# A nanobody against DNA-deoxyinosine glycosylase

The target is DNA-deoxyinosine glycosylase from Gammaproteobacteria: MAHVRGFPPISRPDARLLILGSMPSRESLARQQYYAHPRNGFWPILTALLEIDADSYAGRTAQVVRRGVAIWDVLQACYRSGSLDSAIDERSIVANDFPGFYRRHPRIRRVFFNGAKAESVYRRHVLPVLSGRAAGLPLQRLPSTSPAHAGMSLERKTAAWGDILPHLLVPGDDTR

The starting nanobody, numbered sequentially along its chain: EVQLVESGGGLVQAGGSLRLSCVASGITISGKFMAWYRQPPGNERDWVATIHGDLTFYADSVKGRFTVSRDNAKNTLYLQMNSLEPEDTATYYCWDLKGEIWGQGTLVTVSS

Predicted structure:
Amino acid sequence: MAHVRGFPPISRPDARLLILGSMPSRESLARQQYYAHPRNGFWPILTALLEIDADSYAGRTAQVVRRGVAIWDVLQACYRSGSLDSAIDERSIVANDFPGFYRRHPRIRRVFFNGAKAESVYRRHVLPVLSGRAAGLPLQRLPSTSPAHAGMSLERKTAAWGDILPHLLVPGDDTR
Amino acid sequence: EVQLVESGGGLVQAGGSLRLSCVASGITISGKFMAWYRQPPGNERDWVATIHGDLTFYADSVKGRFTVSRDNAKNTLYLQMNSLEPEDTATYYCWDLKGEIWGQGTLVTVSS
């Protein structure tokens, strides 16, 4: 069982939507990059949906935030015996500071979960400490992009992840 | 020069139908992220529908009544609006995400 710590969100203050995983994988922690495993579908899916034309991680994340997307994880720290969400020790969970995050990102209108674990830990550990607008944000689970989620093809995952498209930042709309 | 030109708006009675067109020039719309927005009088623009490749998405208020589509040969985006309600009254705009381009808008008025 190893103690793992997440890392900072990728965001701008004008973000319109938030995508949450549970905790970074071993490869992501080693590379200090979200969804770094070569077989993770996250970047292929996001690149296709957002028409991103950058090859580097820094280029991809820059274009993601321009579209009003924030990327983070629910968990700040936990003990885990492997790289999978199923190996997380539930008693050890420390969630990230979501009240502070939502104060710094007042324009977020919807939260998407990359997989079931992200949703379950958010509902159990984050929702109870939220109030006002943040507590009322629409929540939606998307099929996990993890290579361990092998029951759905990349094509079908991409179709399901298309649900983020209506919520992207639209230039000239940010005055609301 | 890149332009998006909406047409097909007008006055229609509640329960009626209209088809809006958005003709693109200077870009090819095939496969692109394209959207329809509407601005009710005195209000902000609201999202209506999105098409991206084969994927289509609709605001809850228009689901089952509106259909977005495109004709690649005519480089034209469509919005078929059925069972129109007075709350559908707005100026309708098409939007190209990649180019960050709005059309000029077409007014739809639904009378009771």
């Amino acid at each position: 069982m190893a103690h793992v710590r997440g890392f900072p969100p990728i965001s701008r203050p004008d973000a319109r939507l938030l995508i949450l995983g549970s905790m970074p994988s071993r490869e992501s922690l080693a590379r200090q990059q979200y969804y770094a495993h070569p077989r993770n579908g996250f970047w292929p899916i996001l690149t296709a949906l957002l028409e991103i034309d950058a090859d580097s991680y820094a280029g991809r994340t820059a274009q993601v935030v321009r579209r009003g997307v924030a990327i983070w994880d629910v968990l700040q720290a936990c003990y885990r015996s492997g790289s999978l969400d199923s190996a997380i020790d539930e008693r050890s969970i420390v969630a990230n500071d979501f009240p502070g995050f939502y104060r710094r990102h007042p324009r977020i209108r919807r939260v998407f979960f990359n997989g079931a674990k992200a949703e379950s830990v958010y509902r159990r550990h984050v929702l109870p400490v939220l109030s006002g607008r943040a507590a009322g944000l629409p929540l939606q689970r998307l099929p996990s992009t993890s290579p361990a989620h092998a029951g759905m093809s990349l094509e079908r995952k991409t179709a399901a992840w298309g649900d983020i498209l209506p919520h992207l930042l639209v230039p000239g709309d940010d005055t609301r | 020069e890149v332009q998006l030109v909406e047409s097909g708006g007008g006055l229609v009675q509640a329960g009626g139908s209209l088809r809006l067109s958005c003709v693109a020039s200077g870009i090819t719309i095939s496969g692109k992220f394209m959207a329809w927005y509407r601005q009710p009088p005195g209000n902000e623009r609201d999202w209506v529908a999105t098409i991206h490749g084969d994927l289509t998405f609709y605001a809850d208020s228009v689901k089952g009544r509106f259909t977005v589509s495109r004709d690649n040969a005519k480089n034209t985006l469509y919005l078929q609006m059925n069972s129109l309600e007075p709350e559908d009254t707005a100026t309708y705009y098409c939007w190209d995400l990649k180019g960050e381009i709005w059309g000029q808008g077409t007014l739809v008025t639904v009378s009771s």

Every structure and every change in binding described here was predicted by computation, and none was measured.

## CDR3 and the charged patch

Round 1 tried L97V in CDR3, and the result was a large predicted loss. The binder's Leu97 had rested against the target's Arg67, whereas the valine variant could not be placed reliably. A shorter, branched side chain may not have reached far enough.

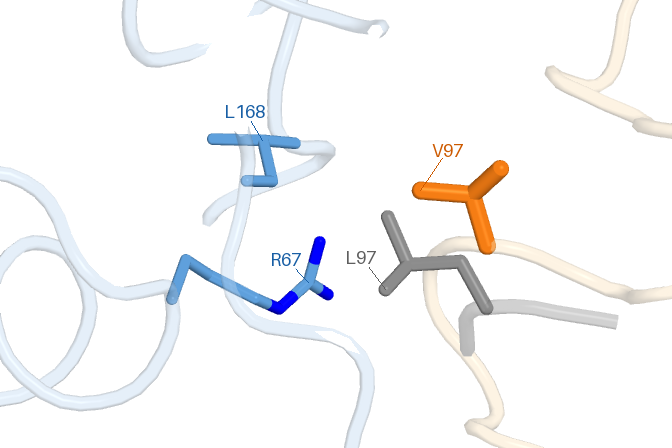
L97V beside Arg67 and Leu168, with the old side chain in gray, the new one in orange and target residues in blue. Only one of the repeated predictions is pictured each time, with dashes for its possible hydrogen bonds; the discussion ignores those that don't recur across predictions.

Next door, K98L also left predicted affinity far lower. The binder's Lys98 had lain against the target's Glu51 and formed a salt bridge with Asp53. Leucine offered this acidic loop no positive charge, which may be why no convincing complex emerged. The starting design stayed.

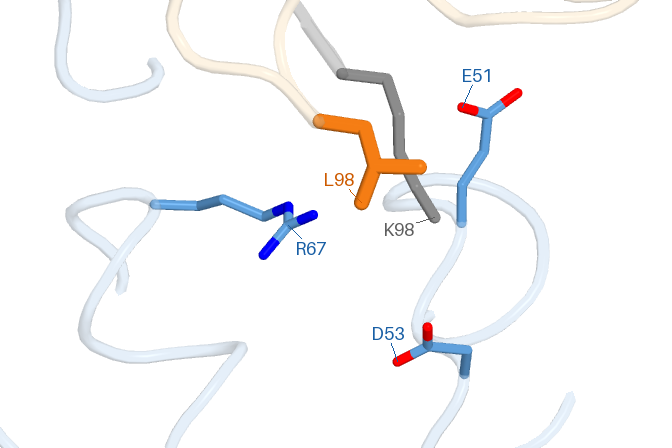
K98L with the target's Glu51, Asp53 and Arg67.

## CDR2, its neighbors and the target's helices

Round 3 combined T50S and T56I in CDR2 for a large predicted gain, and both were carried forward. The binder's Thr50 had packed against the target's Leu165, which serine only grazed. Position 56 had no lasting contact before or after. Elsewhere, the binder's Glu44 gained a salt bridge to Arg109 and its Trp95 met Arg67, while its Phe33 left Leu165. The benefit may have been indirect, and this round alone could not assign it to either edit.

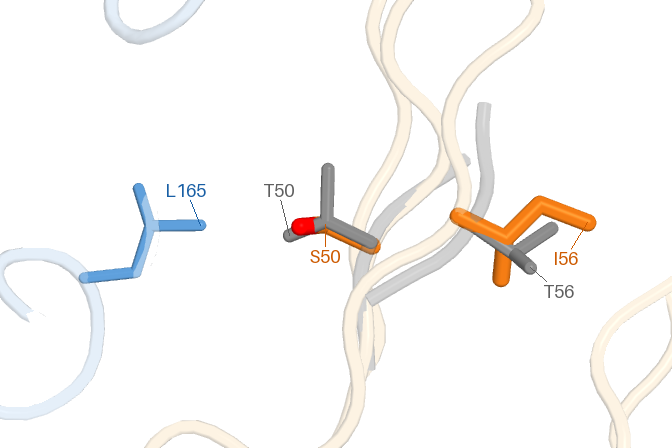
T50S and T56I with the target's Leu165, the old binder laid onto the new pose.

H52F with F57N, in round 4, brought a large predicted loss. The binder's His52 had hydrogen-bonded to the backbone of the target's Leu49 and packed against Leu49 and Leu165. Its Phe57 had covered Leu49, Ala159, Gly162 and Leu165. The variant had no dependable binding position, and either the missing hydrogen bond or the missing ring at 57 could have contributed.

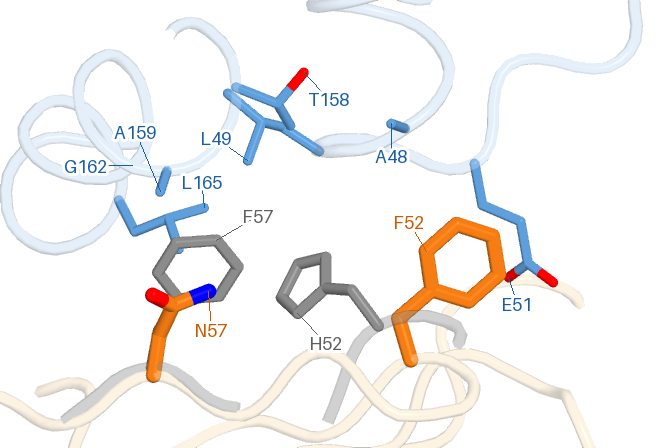
H52F and F57N laid onto the earlier pose, near the target's Ala48, Leu49, Ala159, Gly162 and Leu165.

Round 5 tried L97M in CDR3, and predicted affinity was higher. By now the binder's Leu97 lay against the target's Leu50 and Glu51, and methionine kept only Leu50. Its flexible chain may have fitted more comfortably, though the contacts did not explain the gain. Met97 joined the best design so far.

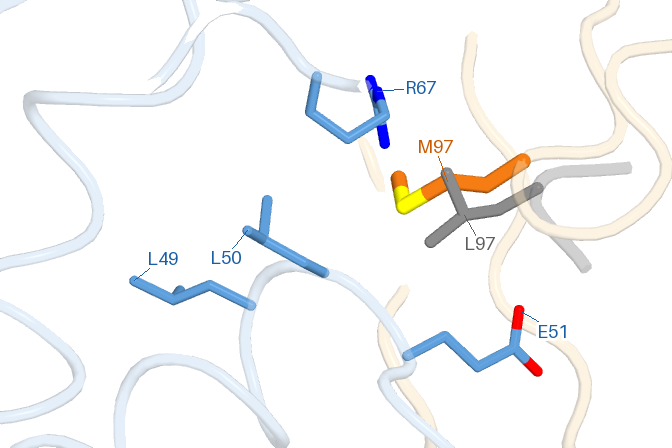
L97M among the target's Leu49, Leu50, Glu51 and Arg67.

With H52V, in round 6, predicted affinity was essentially unchanged. The binder's His52 had hydrogen-bonded to the backbone of the target's Ala48 and Leu49, which valine merely brushed. Meanwhile the binder's Phe33 traded Ala48 and Leu50 for Leu165, its Trp95 reached Val170, and its Met97 reached Arg67. That repacking may have offset the lost bonds. The edit was not kept.

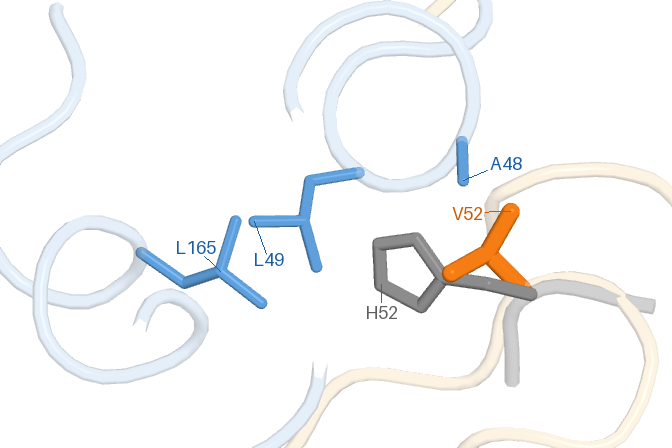
H52V with the target's Ala48, Leu49 and Leu165.

Round 7 paired F33Y in CDR1 with H52Y, at a large predicted loss. The binder's Phe33 had spanned the target's Ala48 through Glu51, but tyrosine went to Leu165 and hydrogen-bonded to its backbone. Tyr52 kept the bond to Ala48 and lost the one to Leu49. The whole binder shifted, drawing Phe57 off Leu49, which suggested that the two bulkier rings did not fit the earlier arrangement.

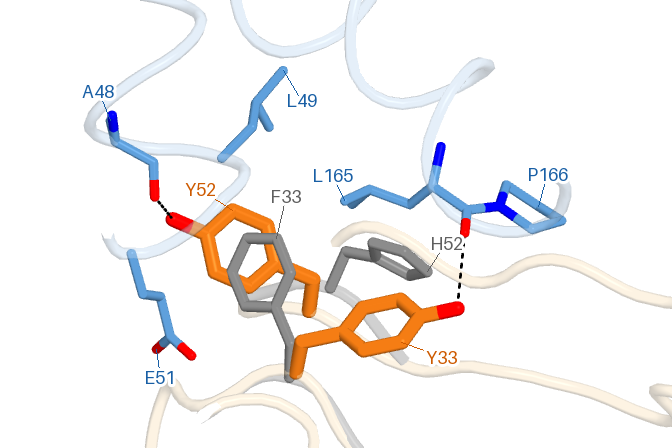
F33Y and H52Y near the target's Ala48, Leu49, Glu51 and Leu165, the old binder laid onto the new pose.

In round 8, the reversal S50T made predicted affinity much lower. The binder's Ser50 had no steady contact, and threonine regained the target's Leu165. However, the binder's His52 lost its hydrogen bond to Leu49 and its packing on Leu49 and Leu165. The extra methyl group apparently disturbed the histidine, so an added contact came at a neighbor's expense. Ser50 stayed.

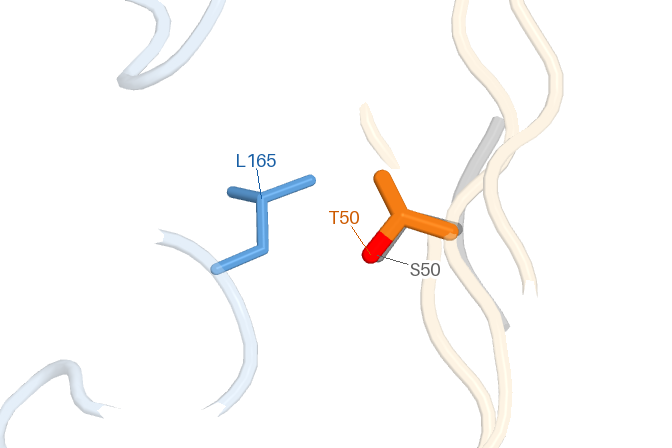
S50T beside the target's Leu165.

A large predicted loss followed F33N with M97L in round 9. The binder's Asn33 hydrogen-bonded to the target's Glu51 but gave up the ring's contacts with Ala48, Leu49 and Leu50. Leu97 lost methionine's hold on Leu50 and only skimmed nearby residues. Both edits withdrew nonpolar packing from the same helix, a plausible reason for the result.

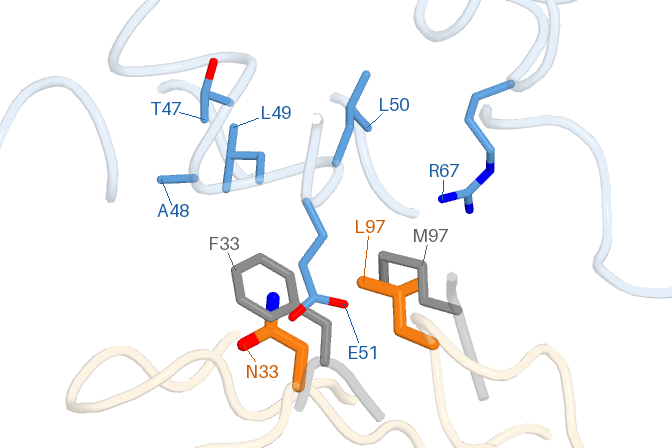
F33N and M97L with the target's Ala48, Leu49, Leu50, Glu51 and Arg67.

Round 10 made S50T and H52V together, and they gave a predicted gain. The binder's Thr50 packed against the target's Leu165, and Val52 settled on Leu49 without histidine's hydrogen bonds. In CDR1, Lys32 gained a salt bridge to Glu51, and Phe33 exchanged Ala48 and Leu50 for Leu165. The binder's Glu44 lost its bridge to Arg109.

Separately, one of these edits had been harmful and the other neutral. The likely lesson was that threonine at 50 worked once its neighbor was a compact valine with no hydrogen bonds to disturb. Both were carried forward.

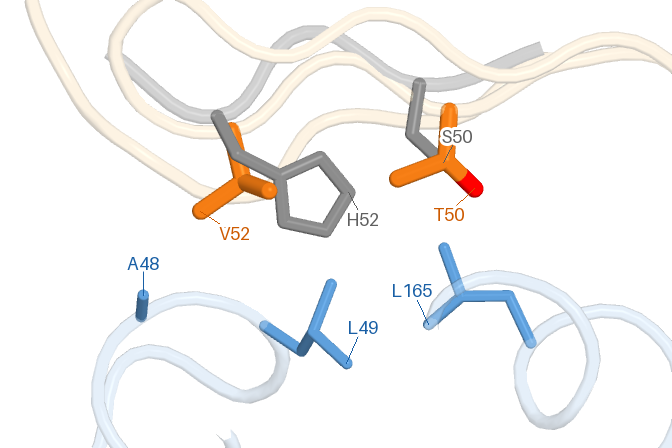
S50T and H52V with the target's Ala48, Leu49 and Leu165.

## The nonpolar patch and its charged rim

Predicted affinity was far lower with F57L and K98R in round 11. The binder's Leu57 kept the target's Gly162 and Leu165 but lost Leu49 and Ala159. Arg98 preserved the salt bridge to Asp53 and bonded to the backbone of Glu51, but dropped lysine's hydrogen bond to Gln63. The binder's Trp47 and Thr50 also left Leu165. Keeping each side chain's general character was not enough, although the blame could not be divided.

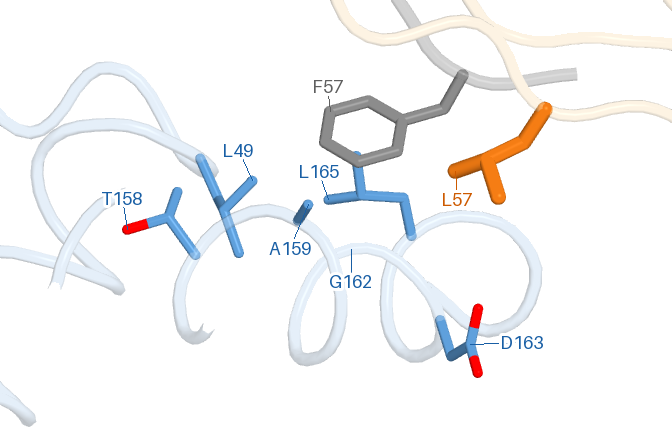
F57L with the target's Leu49, Ala159, Gly162 and Leu165.

Round 12, F57N with E100L, produced a large predicted loss. The binder's Glu100 had formed salt bridges with the target's Arg66 and Arg67 and touched Pro171. Leucine removed that negative charge, while asparagine removed the ring covering the nonpolar patch. Either could explain why the variant found no reliable placement.

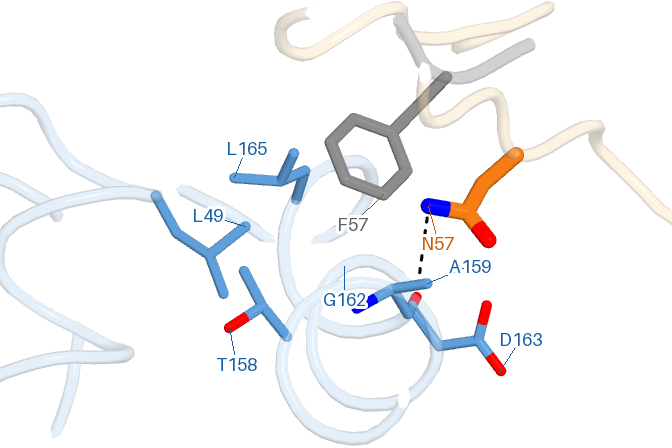
F57N near the target's Leu49, Ala159, Gly162 and Leu165.

F33V and F57D, in round 13, likewise left predicted affinity much lower. The binder's Phe33 had packed against the target's Leu49, Glu51, Leu165 and Leu168. With that ring shrunk to valine and a charge replacing Phe57, the complex could not be modelled with confidence. Much of the nonpolar cover was probably gone.

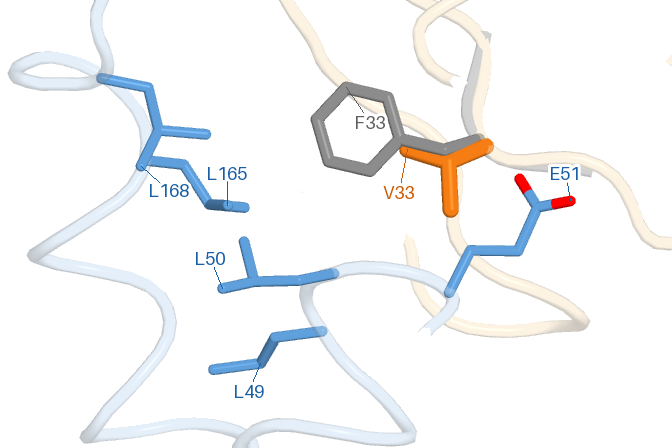
F33V laid onto the earlier pose, among the target's Leu49, Leu50, Glu51, Leu165 and Leu168.

Round 14 tried T50S with E100D, for a predicted loss. The binder's Asp100 kept glutamate's contacts with the target's Arg66, Arg67 and Pro171. Ser50 loosened its contact with Leu165, and the binder's Phe33 lost Leu168, although Glu44 regained its salt bridge. The result fitted the earlier preference for threonine beside Val52, but the shorter acid may also have contributed.

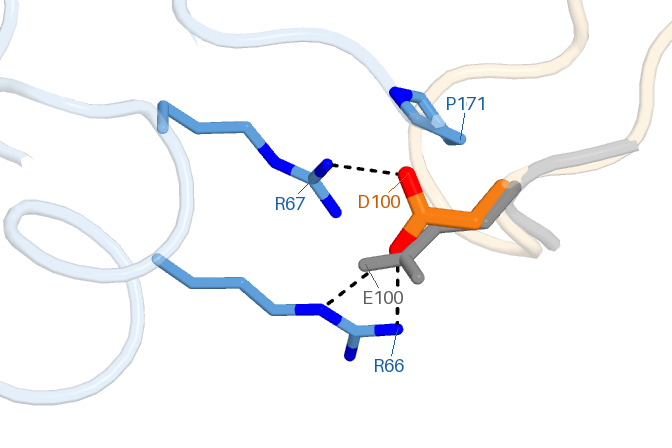
E100D with the target's Arg66, Arg67 and Pro171.

In round 15, V52K with F57M came out as a large predicted loss. The binder's Lys52 added a salt bridge to the target's Glu51, a hydrogen bond to the backbone of Ala48 and packing on Leu165. Met57 reached Pro166 but abandoned Leu49 and Ala159. The binder's Phe33 came away from Leu49 and Glu51, and its Lys32 stopped packing on Glu51. The new polar bonds apparently could not repay the lost packing.

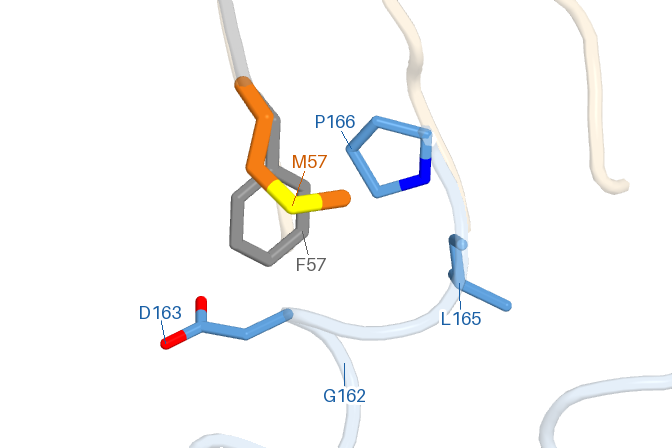
F57M with the target's Gly162, Leu165 and Pro166, the old binder laid onto the new pose.

Round 16 combined W95I and M97Q in CDR3, and predicted affinity was lower. The binder's Trp95 had covered the target's Val170 and Pro171, while the smaller isoleucine held only Pro171. Met97 had packed against Leu50 and Arg67, whereas polar glutamine just grazed Arg67 and the loop from Leu168 to Pro171. Either loss of packing could have mattered, and neither edit was kept.

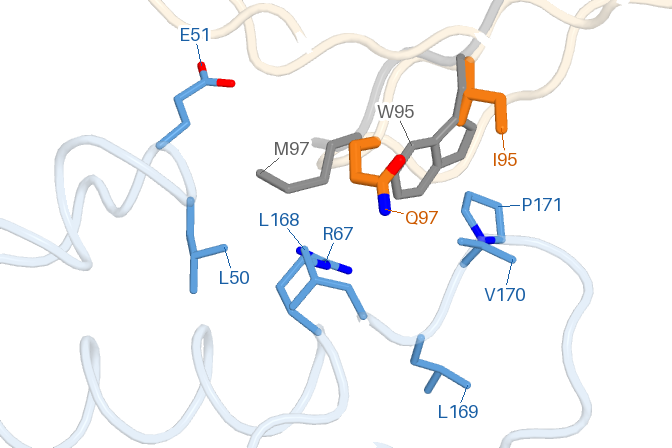
W95I and M97Q with the target's Leu50, Arg67, Val170 and Pro171.

## What this target wants from a binder

The best design overall came from round 10. It carried H52V, T56I and L97M, with position 50 back at threonine, and its predicted affinity was far higher than at the start.

Its sequence: EVQLVESGGGLVQAGGSLRLSCVASGITISGKFMAWYRQPPGNERDWVATIVGDLIFYADSVKGRFTVSRDNAKNTLYLQMNSLEPEDTATYYCWDMKGEIWGQGTLVTVSS

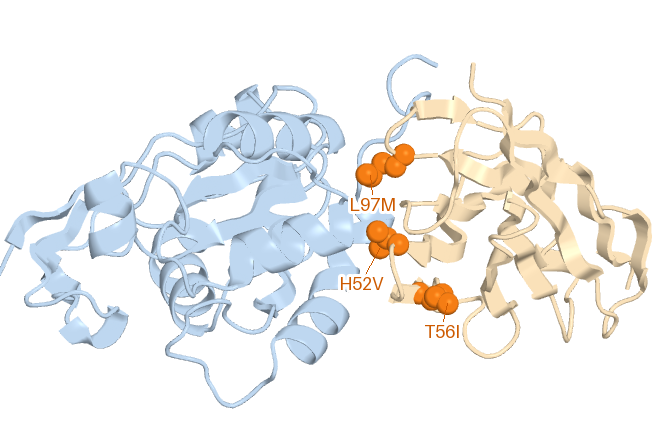
The whole final complex, with the target in pale blue, the binder in pale orange and side chains that differ from the start as orange spheres.

The predictions favored broad nonpolar cover of the target's Leu49 and Leu165, supplied by the binder's Phe33 and Phe57. Every variant that replaced either ring fared much worse, though each carried a second edit. The binder's Trp47 covered Leu165 and Pro166, while its Tyr37, Trp95 and Trp102 met the loop around Val170. At position 97, methionine did better than leucine, and valine did far worse.

Around that core, the predictions favored complementary charges: the binder's Lys32 facing Glu51, Lys98 facing Asp53, and Glu100 facing Arg66 and Arg67. Positions 50 and 52 were best chosen together, with threonine and valine ahead of serine and histidine. The things to avoid were threonine at 50 beside His52, removing the charge at 98, and giving up nonpolar packing in exchange for a new polar bond.